The starting design is an antibody Fv, a paired VH and VL, modelled against the hydrogenase maturation factor HypA from a PVC group bacterium.

Target: MHEASIMQNVFDLACDRMRAESATRIVRVRLRVGALAGVVPEALAFAFEAMRAGTPAALAEIEFERVPARLVCRACQREFEPDGFPDACPCCGSWNVDVRHGHELDLVLVEFARED

Starting design: VH: EVQLQESGPSLVKPSQTLSLTCSVTGDSISLVYWSWIRKFPGNKLEYMGYINVAGITYYHPSLKSRISITRDTSKNQYYLQLNSVTTEDTATYYCARSGLEYWGQGTSVTVSS VL: DIVLTQSPATLSVTPGDSVSLSCRASQSVSNDLHWYQQKSHESPRLLIKYTSTSLSGIPSRFSGSGSGTDFTLSINSVETEDFGMYFCQQNRELPRTFGGGTKLEIK

Here is the predicted structure of the unmutated complex.
Amino acid sequence: MHEASIMQNVFDLACDRMRAESATRIVRVRLRVGALAGVVPEALAFAFEAMRAGTPAALAEIEFERVPARLVCRACQREFEPDGFPDACPCCGSWNVDVRHGHELDLVLVEFARED
Amino acid sequence: EVQLQESGPSLVKPSQTLSLTCSVTGDSISLVYWSWIRKFPGNKLEYMGYINVAGITYYHPSLKSRISITRDTSKNQYYLQLNSVTTEDTATYYCARSGLEYWGQGTSVTVSS
Amino acid sequence: DIVLTQSPATLSVTPGDSVSLSCRASQSVSNDLHWYQQKSHESPRLLIKYTSTSLSGIPSRFSGSGSGTDFTLSINSVETEDFGMYFCQQNRELPRTFGGGTKLEIK
């Protein structure tokens, strides 16, 4: 359900871009997915495979860019990659942290083919 | 930046199973599709199949009864298994990233008694 | 399966010549036709994707054209490093298929 809703939005955006470029087929889609986005590439890829039939993306490949989580401790200003989330600053033990990276869920590339 | 390296035996006897490994650096195998391609003597190329991000495979119809493509994401490796080989399976085997922009160096496999 | 027929099978030229390599598909592949170079003892190298789009780092002397069933790779002023095999490849449908190749060799 969550993955299917995300993927429907991806198909809609990709088709909008396809029409704007006057193309007829989608051949590749690339998503950027943060470690803290609440979804994983494997689940999104499964949803893509289940939903692509009968669409302009029926033969398209989906691929991903992973963005690791990066937090900033407000207490000591250190950037760190958490060992899990939420996580305390490994330097000072503070739980007062901001997320610098990790929430990404972006459509970063759509590649098209054109008919004669 | 992305590098692929094939490994496995260079000689396999007929009726045995050919097993090859592709080791990948500079990219995570869990994020894109990965392919196997082979080149026969005489320069004929054949696309054998892929494994996708969900772990779902595609196989060339002529091979689907004998081929298996698998992966181990913890080792960043993916694998080719081709069962019941004959001398007609003698070829150079390549692993490649989907889009076929990055290829391994290829490994020559001879099937002979 | 979509069959790609490349011609000529062998093309013998002198460095500096300009050449065209042909790829004909058994049915339309739209613009989903791609060109690879393979030199001796090397892996195939993607030169041109989607008929005419050059990859980064590919010399400008390589260009692609065509549509549907008839495609051409052109090499203006062949250099000694260009000799080797050239393959076309289609992604319009599975299985992906390659042409039989054109060998570009020194005259």

All structures and outcomes here are computational predictions, untested by experiment. Numbering runs sequentially along each chain. Binder residues carry a VH or VL label, and unlabelled residues are the target's.

The VH loops lie across a helix bearing Pro41, Ala45, Phe46 and Glu49, and the strand from Glu61 to Phe64. VL covers the strand residues Arg25, Val27, Glu111 and Ala113, along with the target's tail. This design is the first running best.

Q: VH Ala54 rests on Ala45 and Phe46, and VL Arg92 lies against the like-charged Arg25. True or false: VH Ala54→Pro with VL Arg92→Tyr would boost predicted affinity.

A: False; predicted affinity falls sharply. The model cannot place this variant with confidence, so there are no new contacts to read. Proline may distort CDR-H2, but either edit could be responsible.

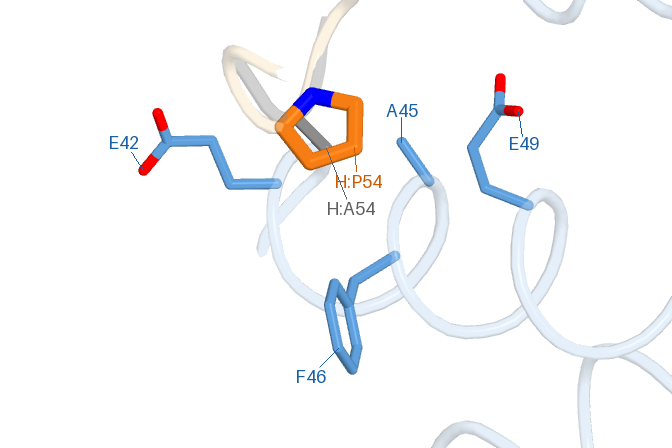
VH Ala54→Pro near Ala45 and Phe46, with the old side chain gray, the new one orange and the target's residues blue. In every panel, a dashed line is a polar contact in that particular model; the text counts only contacts that most of the models share.

Q: VH Val32 packs against Glu63, and VL Asp32 forms a salt bridge with Arg25. In the model, does VH Val32→Arg with VL Asp32→Leu tighten or loosen the complex?

A: It tightens the modelled complex, and this variant becomes the running best. VH Arg32 takes over the Glu63 salt bridge from VH Arg97 and hydrogen-bonds to the Phe64 backbone, despite the nearby charge of Arg30. VL Leu32 trades a salt bridge for nonpolar packing on Val27 and Ala113. Both changes make chemical sense, and either could explain the gain.

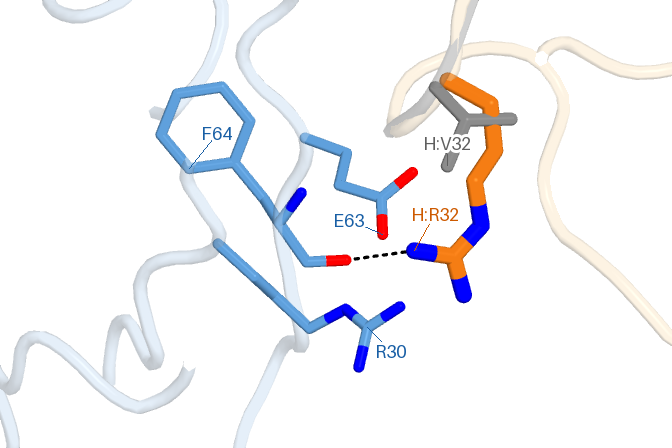
VH Val32→Arg beside Arg30, Glu63 and Phe64.

Q: VH Leu31 packs on Pro41 and Phe64, and its backbone hydrogen-bonds to that of Phe64. Is VH Leu31→Met predicted to improve on the running best?

A: No, it is a step backward. Methionine keeps those contacts and reaches Arg66, while a hydrogen bond from VH Ser98 to Arg28 disappears. Branched leucine may fit this nonpolar patch better than a more flexible chain does.

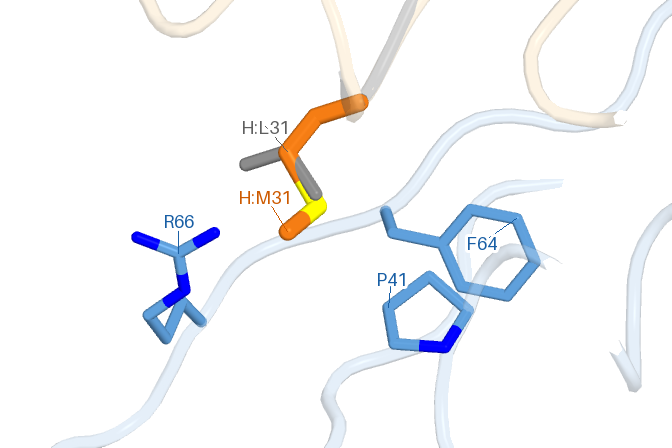
VH Leu31→Met with Pro41, Phe64 and Arg66.

Q: VH Ile56 leans on Glu49. Is the binder's predicted affinity improved by VH Ile56→Ser?

A: It appears not; little changes. Serine hydrogen-bonds to Glu49, but VH Tyr33 loses its own bond to that residue. The two changes may simply cancel.

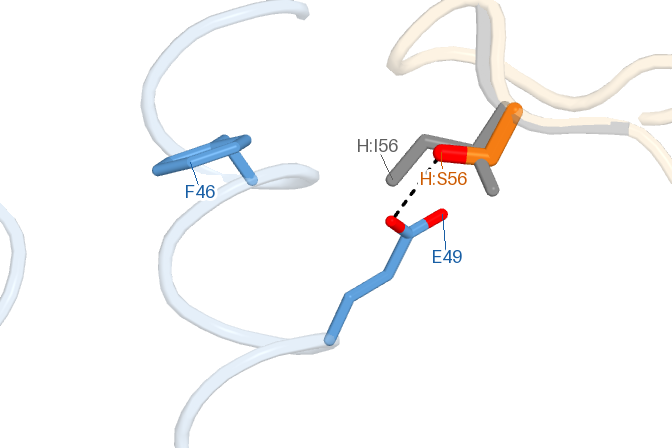
VH Ile56→Ser next to Phe46 and Glu49.

Q: VH Asn52 hydrogen-bonds to Glu49, while VL Ser30 only grazes Arg114 and Asp116. Is VH Asn52→Leu with VL Ser30→Asn tolerated without loss of predicted affinity?

A: No, much of the predicted affinity is lost, and the model finds no reliable docking position. Leucine cannot hydrogen-bond to the Glu49 carboxylate, which is a plausible cause, though the VL edit may contribute.

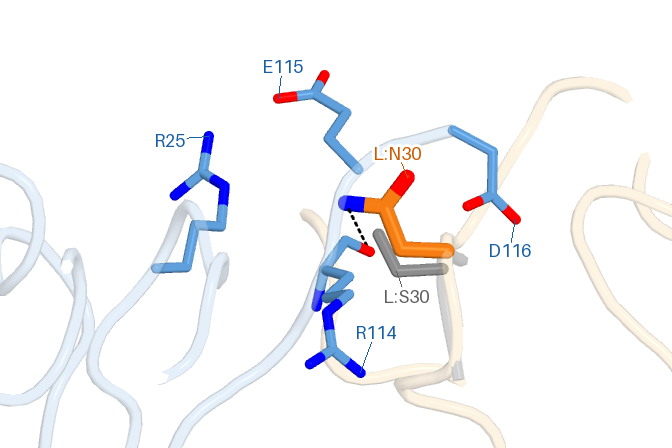
VL Ser30→Asn with Arg25, Arg114, Glu115 and Asp116.

Q: VL Arg92 presses its positive side chain against Arg25. True or false: VL Arg92→Lys would raise predicted affinity.

A: False; it stays about level. VL Lys92 still packs there and adds a hydrogen bond from its backbone to Arg25. It also keeps the positive charge, so any repulsion presumably remains.

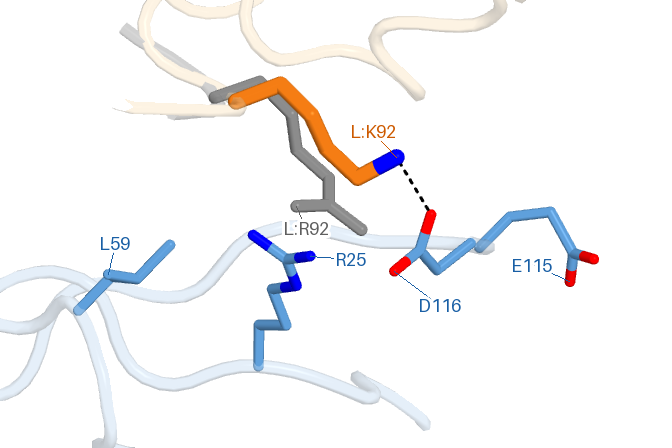
VL Arg92→Lys near Arg25, Leu59 and Glu115.

Q: VH Tyr33 hydrogen-bonds to Glu49 and packs on Glu61 and Ile62, while VL Leu32 covers Val27 and Ala113. Does VH Tyr33→Trp with VL Leu32→Pro tighten or loosen the modelled complex?

A: It loosens the modelled complex considerably. Tryptophan stays on Glu61 and bonds to the Ile62 backbone, but loses Glu49. Proline hardly reaches Arg25 and Ala113, and VH Arg32 loses its salt bridge to Glu63. The bulkier ring, the lost leucine packing or both could be at fault.

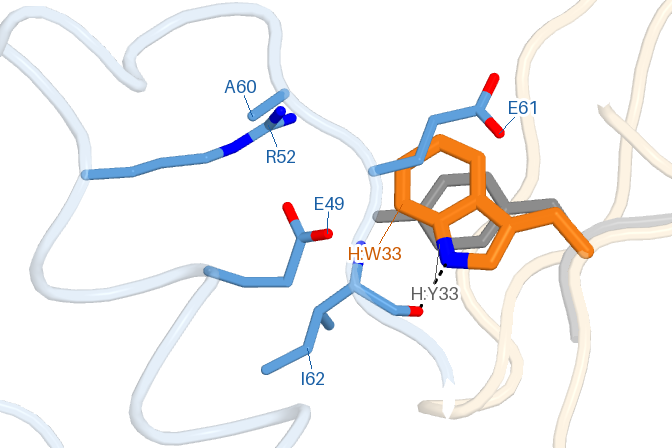
VH Tyr33→Trp among Glu49, Glu61 and Ile62.

Q: VH Tyr33 spans Glu49, Glu61 and Ile62. Would VH Tyr33→Asp alone be a predicted improvement on the running best?

A: No, the two are roughly equal. Aspartate gives up the tyrosine's contacts and puts a negative charge near Glu61, which looks costly. A new salt bridge between VL Arg92 and Glu115 may compensate, or the tyrosine may contribute less than its contacts suggest.

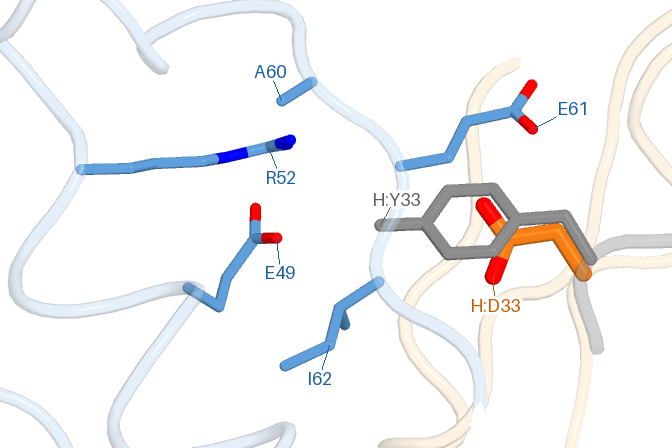
VH Tyr33→Asp with Glu49, Glu61 and Ile62.

Q: VL Arg92 still sits against the positive Arg25. Does VL Arg92→His improve predicted binding?

A: It appears so, and this variant is the new running best. VL His92 hydrogen-bonds to Arg25 through both backbone and side chain, and VL Asn31 regains a backbone hydrogen bond with Arg114. Histidine is mostly neutral and can accept a hydrogen bond, so it probably relieves a repulsion that lysine preserved.

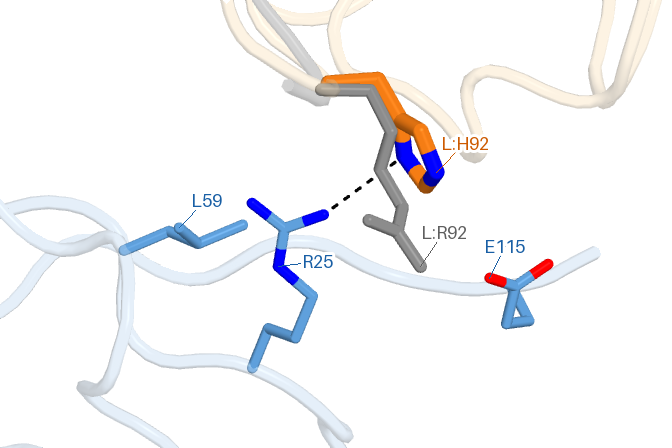
VL Arg92→His beside Arg25, Leu59 and Glu115.

Q: VH Arg32 pairs with Glu63 and bonds to the Phe64 backbone, while VH Ala54 packs on Ala45 and Phe46. Can the design take VH Arg32→Val with VH Ala54→Gly and keep its predicted affinity?

A: No, predicted affinity drops steeply. Valine still touches Glu63 but makes none of arginine's polar bonds, and glycine only brushes Ala45. VH Arg97 also ends up near the like charges of Arg28 and Arg30. Both edits remove contacts, so the loss cannot be assigned to just one.

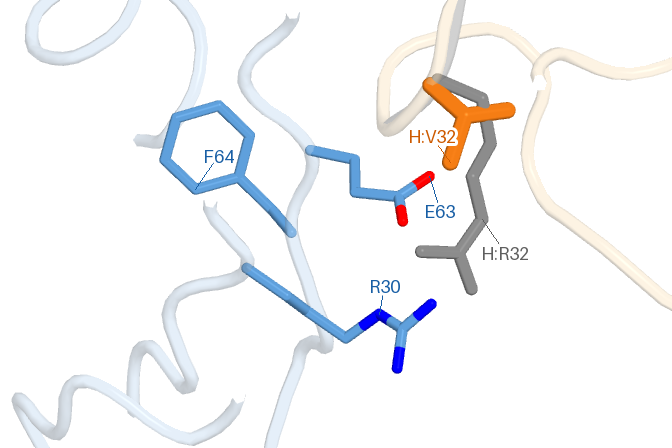
VH Arg32→Val with Arg30, Glu63 and Phe64.

Q: VH Tyr33 contacts Glu49 and Glu61, and VL Ser28 skims Glu115. True or false: VH Tyr33→Gly with VL Ser28→Gly would strengthen predicted binding.

A: False; predicted binding holds about level. Neither glycine keeps a lasting contact with the target, and VH Arg32 loses its salt bridge, while VL Ser30 gains a hydrogen bond to Glu115. Together with the aspartate variant, this suggests that the ring of VH Tyr33 is dispensable.

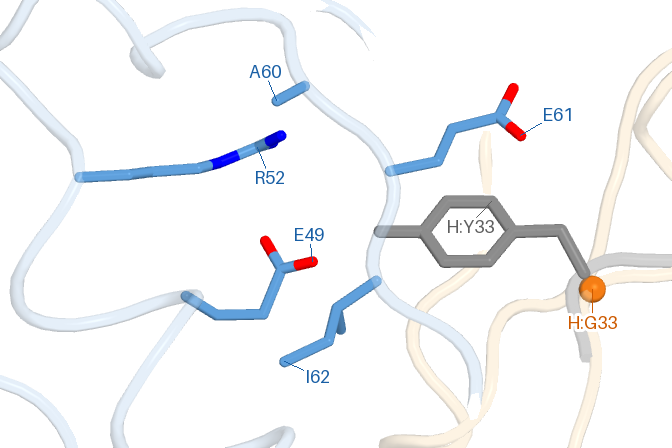
VH Tyr33→Gly near Glu49, Glu61 and Ile62.

Q: VL Tyr50 packs on Val27 and Glu111 and hydrogen-bonds to the latter. In the model, does VL Tyr50→Ile tighten or loosen the complex?

A: It loosens the modelled complex. Isoleucine makes only glancing contact with Val27 and Phe112, and the salt bridge of VH Arg32 is lost too. This site seems to need tyrosine's reach, with a ring for the nonpolar surface and a hydroxyl for the acid.

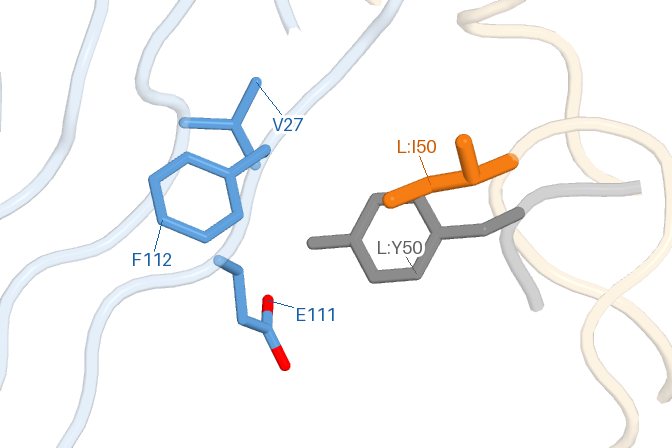
VL Tyr50→Ile with Val27, Glu111 and Phe112.

Q: VL Ser30 lightly touches Ala113, Arg114 and Glu115, and the framework residue VL Lys49 forms a salt bridge with Glu111. Is VL Ser30→Asn with VL Lys49→Thr predicted to beat the running best?

A: No, it falls behind. Asparagine remains at the fringe, near Arg25 and the tail, while threonine has no stable contact with the target. The lost salt bridge is a likely cost, but asparagine was also present in an earlier losing pair and may share the blame.

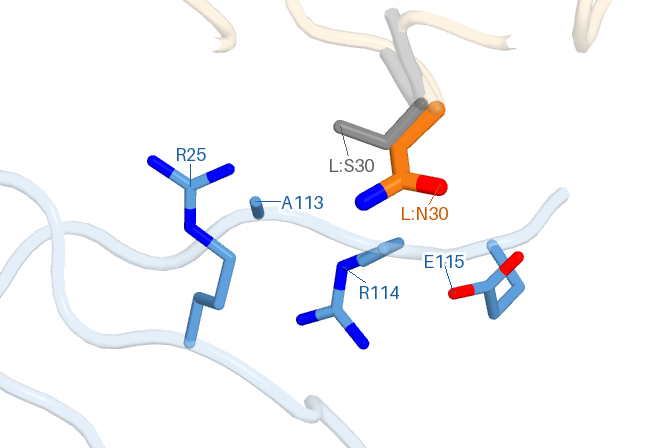
VL Ser30→Asn near Arg25, Ala113, Arg114 and Glu115.

Q: VL Ser28 just reaches Glu115, and VL Leu32 packs on Val27 and Ala113. Is predicted binding improved by VL Ser28→Asp with VL Leu32→Gln?

A: It appears not; predicted binding worsens. Aspartate finds no steady partner, and glutamine keeps Ala113 but loses Val27. A polar amide may suit that patch poorly, and added negative charge may be unwelcome near the acidic tail.

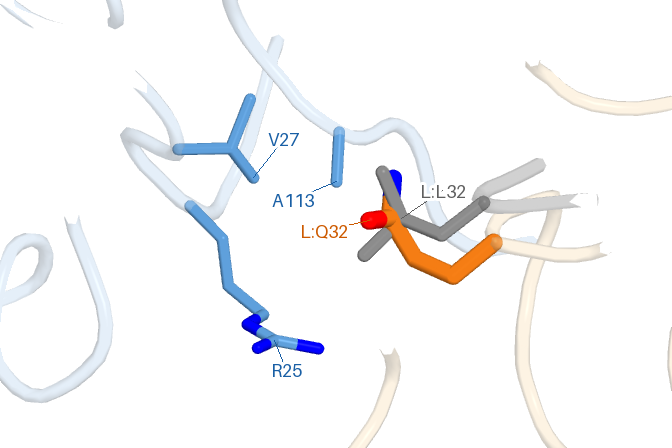
VL Leu32→Gln with Arg25, Val27 and Ala113.

Q: VH Asn52 hydrogen-bonds to Glu49, and VL Ser30 sits loosely beside Ala113, Arg114 and Glu115. Is VH Asn52→Ser with VL Ser30→Gly tolerated without loss of predicted affinity?

A: Yes, and predicted affinity even improves, making this the running best. Serine preserves the Glu49 bond with a shorter side chain, while glycine stays in faint contact with the tail. VL Tyr50 gains packing on Ala113, VL Leu32 leaves Val27, and the VL His92 side chain switches from Arg25 to Glu115. Smaller residues may let the chains settle together better, though neither edit is tested alone.

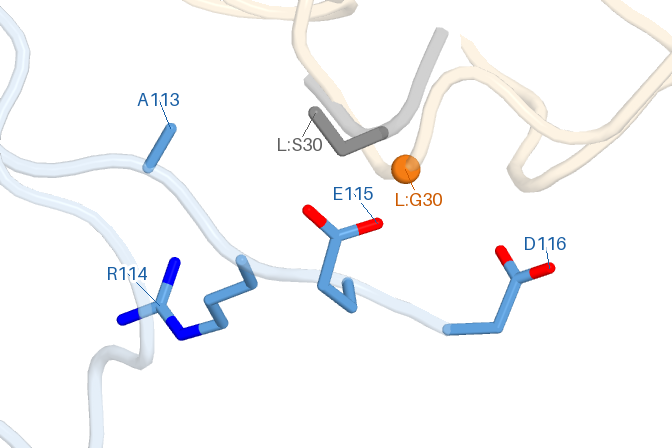
VL Ser30→Gly alongside Ala113, Arg114, Glu115 and Asp116.

Q: VH Val53 nestles against Pro41, Ala45 and Phe64, and VL Gly30 skirts the tail from Arg114 to Asp116. True or false: VH Val53→Ile with VL Gly30→Ala would boost predicted affinity.

A: False; predicted affinity goes down a long way. Isoleucine keeps Ala45 and Phe64 but exchanges Pro41 for Glu42 and Ile62, and alanine makes little contact. VL Tyr50 loses Ala113, and VL His92 swings back from Glu115 to Arg25. Each edit adds only one carbon, so space may be tight at one or both sites.

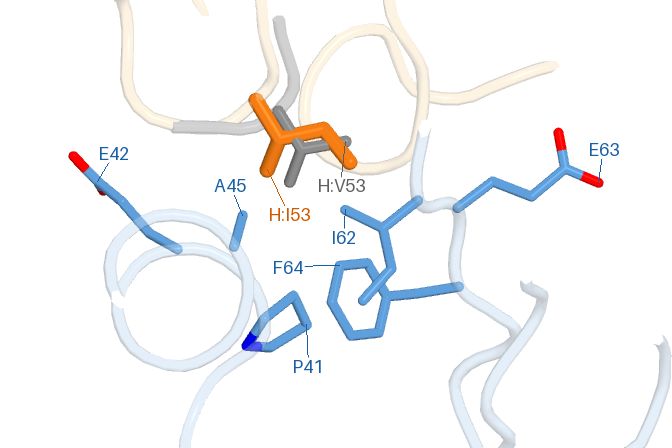
VH Val53→Ile among Pro41, Glu42, Ala45, Ile62 and Phe64.

Q: VH Ser98, in CDR-H3, hydrogen-bonds to Glu61. Does VH Ser98→Asp tighten or loosen the modelled complex?

A: Neither; the modelled complex is about as tight as before. Aspartate loses the hydrogen bond and packs against the like-charged Glu61. The contacts do not explain why this costs so little.

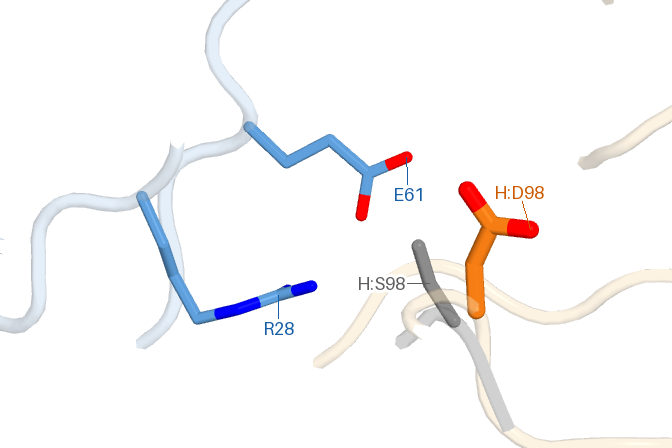
VH Ser98→Asp with Arg28 and Glu61.

The best design overall carries VH Val32→Arg and Asn52→Ser, with VL Ser30→Gly, Asp32→Leu and Arg92→His. It is predicted to bind far better than the starting design, and its interface is modelled with confidence.

Final design: VH: EVQLQESGPSLVKPSQTLSLTCSVTGDSISLRYWSWIRKFPGNKLEYMGYISVAGITYYHPSLKSRISITRDTSKNQYYLQLNSVTTEDTATYYCARSGLEYWGQGTSVTVSS VL: DIVLTQSPATLSVTPGDSVSLSCRASQSVGNLLHWYQQKSHESPRLLIKYTSTSLSGIPSRFSGSGSGTDFTLSINSVETEDFGMYFCQQNHELPRTFGGGTKLEIK

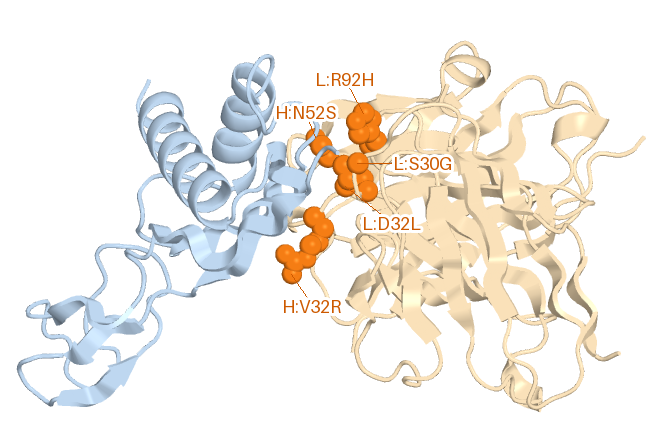
The final complex, with the target pale blue, the binder pale orange and the side chains that differ from the start as orange spheres.

On the VH side, the predictions favor compact nonpolar residues against Pro41, Ala45, Phe46 and Phe64, supplied by VH Leu31, Val53 and Ala54. They also favor a small hydrogen-bond donor at VH 52 for Glu49, and arginine at VH 32 against Glu63, although its salt bridge is absent from the final model. VH 33, 56 and 98 accept substitutions with little predicted change.

On the VL side, they favor Tyr50 for Val27, Ala113 and Glu111, leucine at VL 32 over Ala113, and glycine at VL 30 beside the tail. Histidine is preferred at VL 92, next to Arg25 and Glu115. VL Asn31 holds the Arg114 backbone and VL Arg96 pairs with Glu61, but neither was varied.

The clearest things to avoid, each seen in a single edit, are methionine at VH 31, isoleucine at VL 50 and positive charge at VL 92. With less certainty, because the evidence comes from paired edits, the predictions also disfavor proline in the contact loops, removing VL Lys49, leucine at VH 52, and extra bulk at VH 53 or VL 30.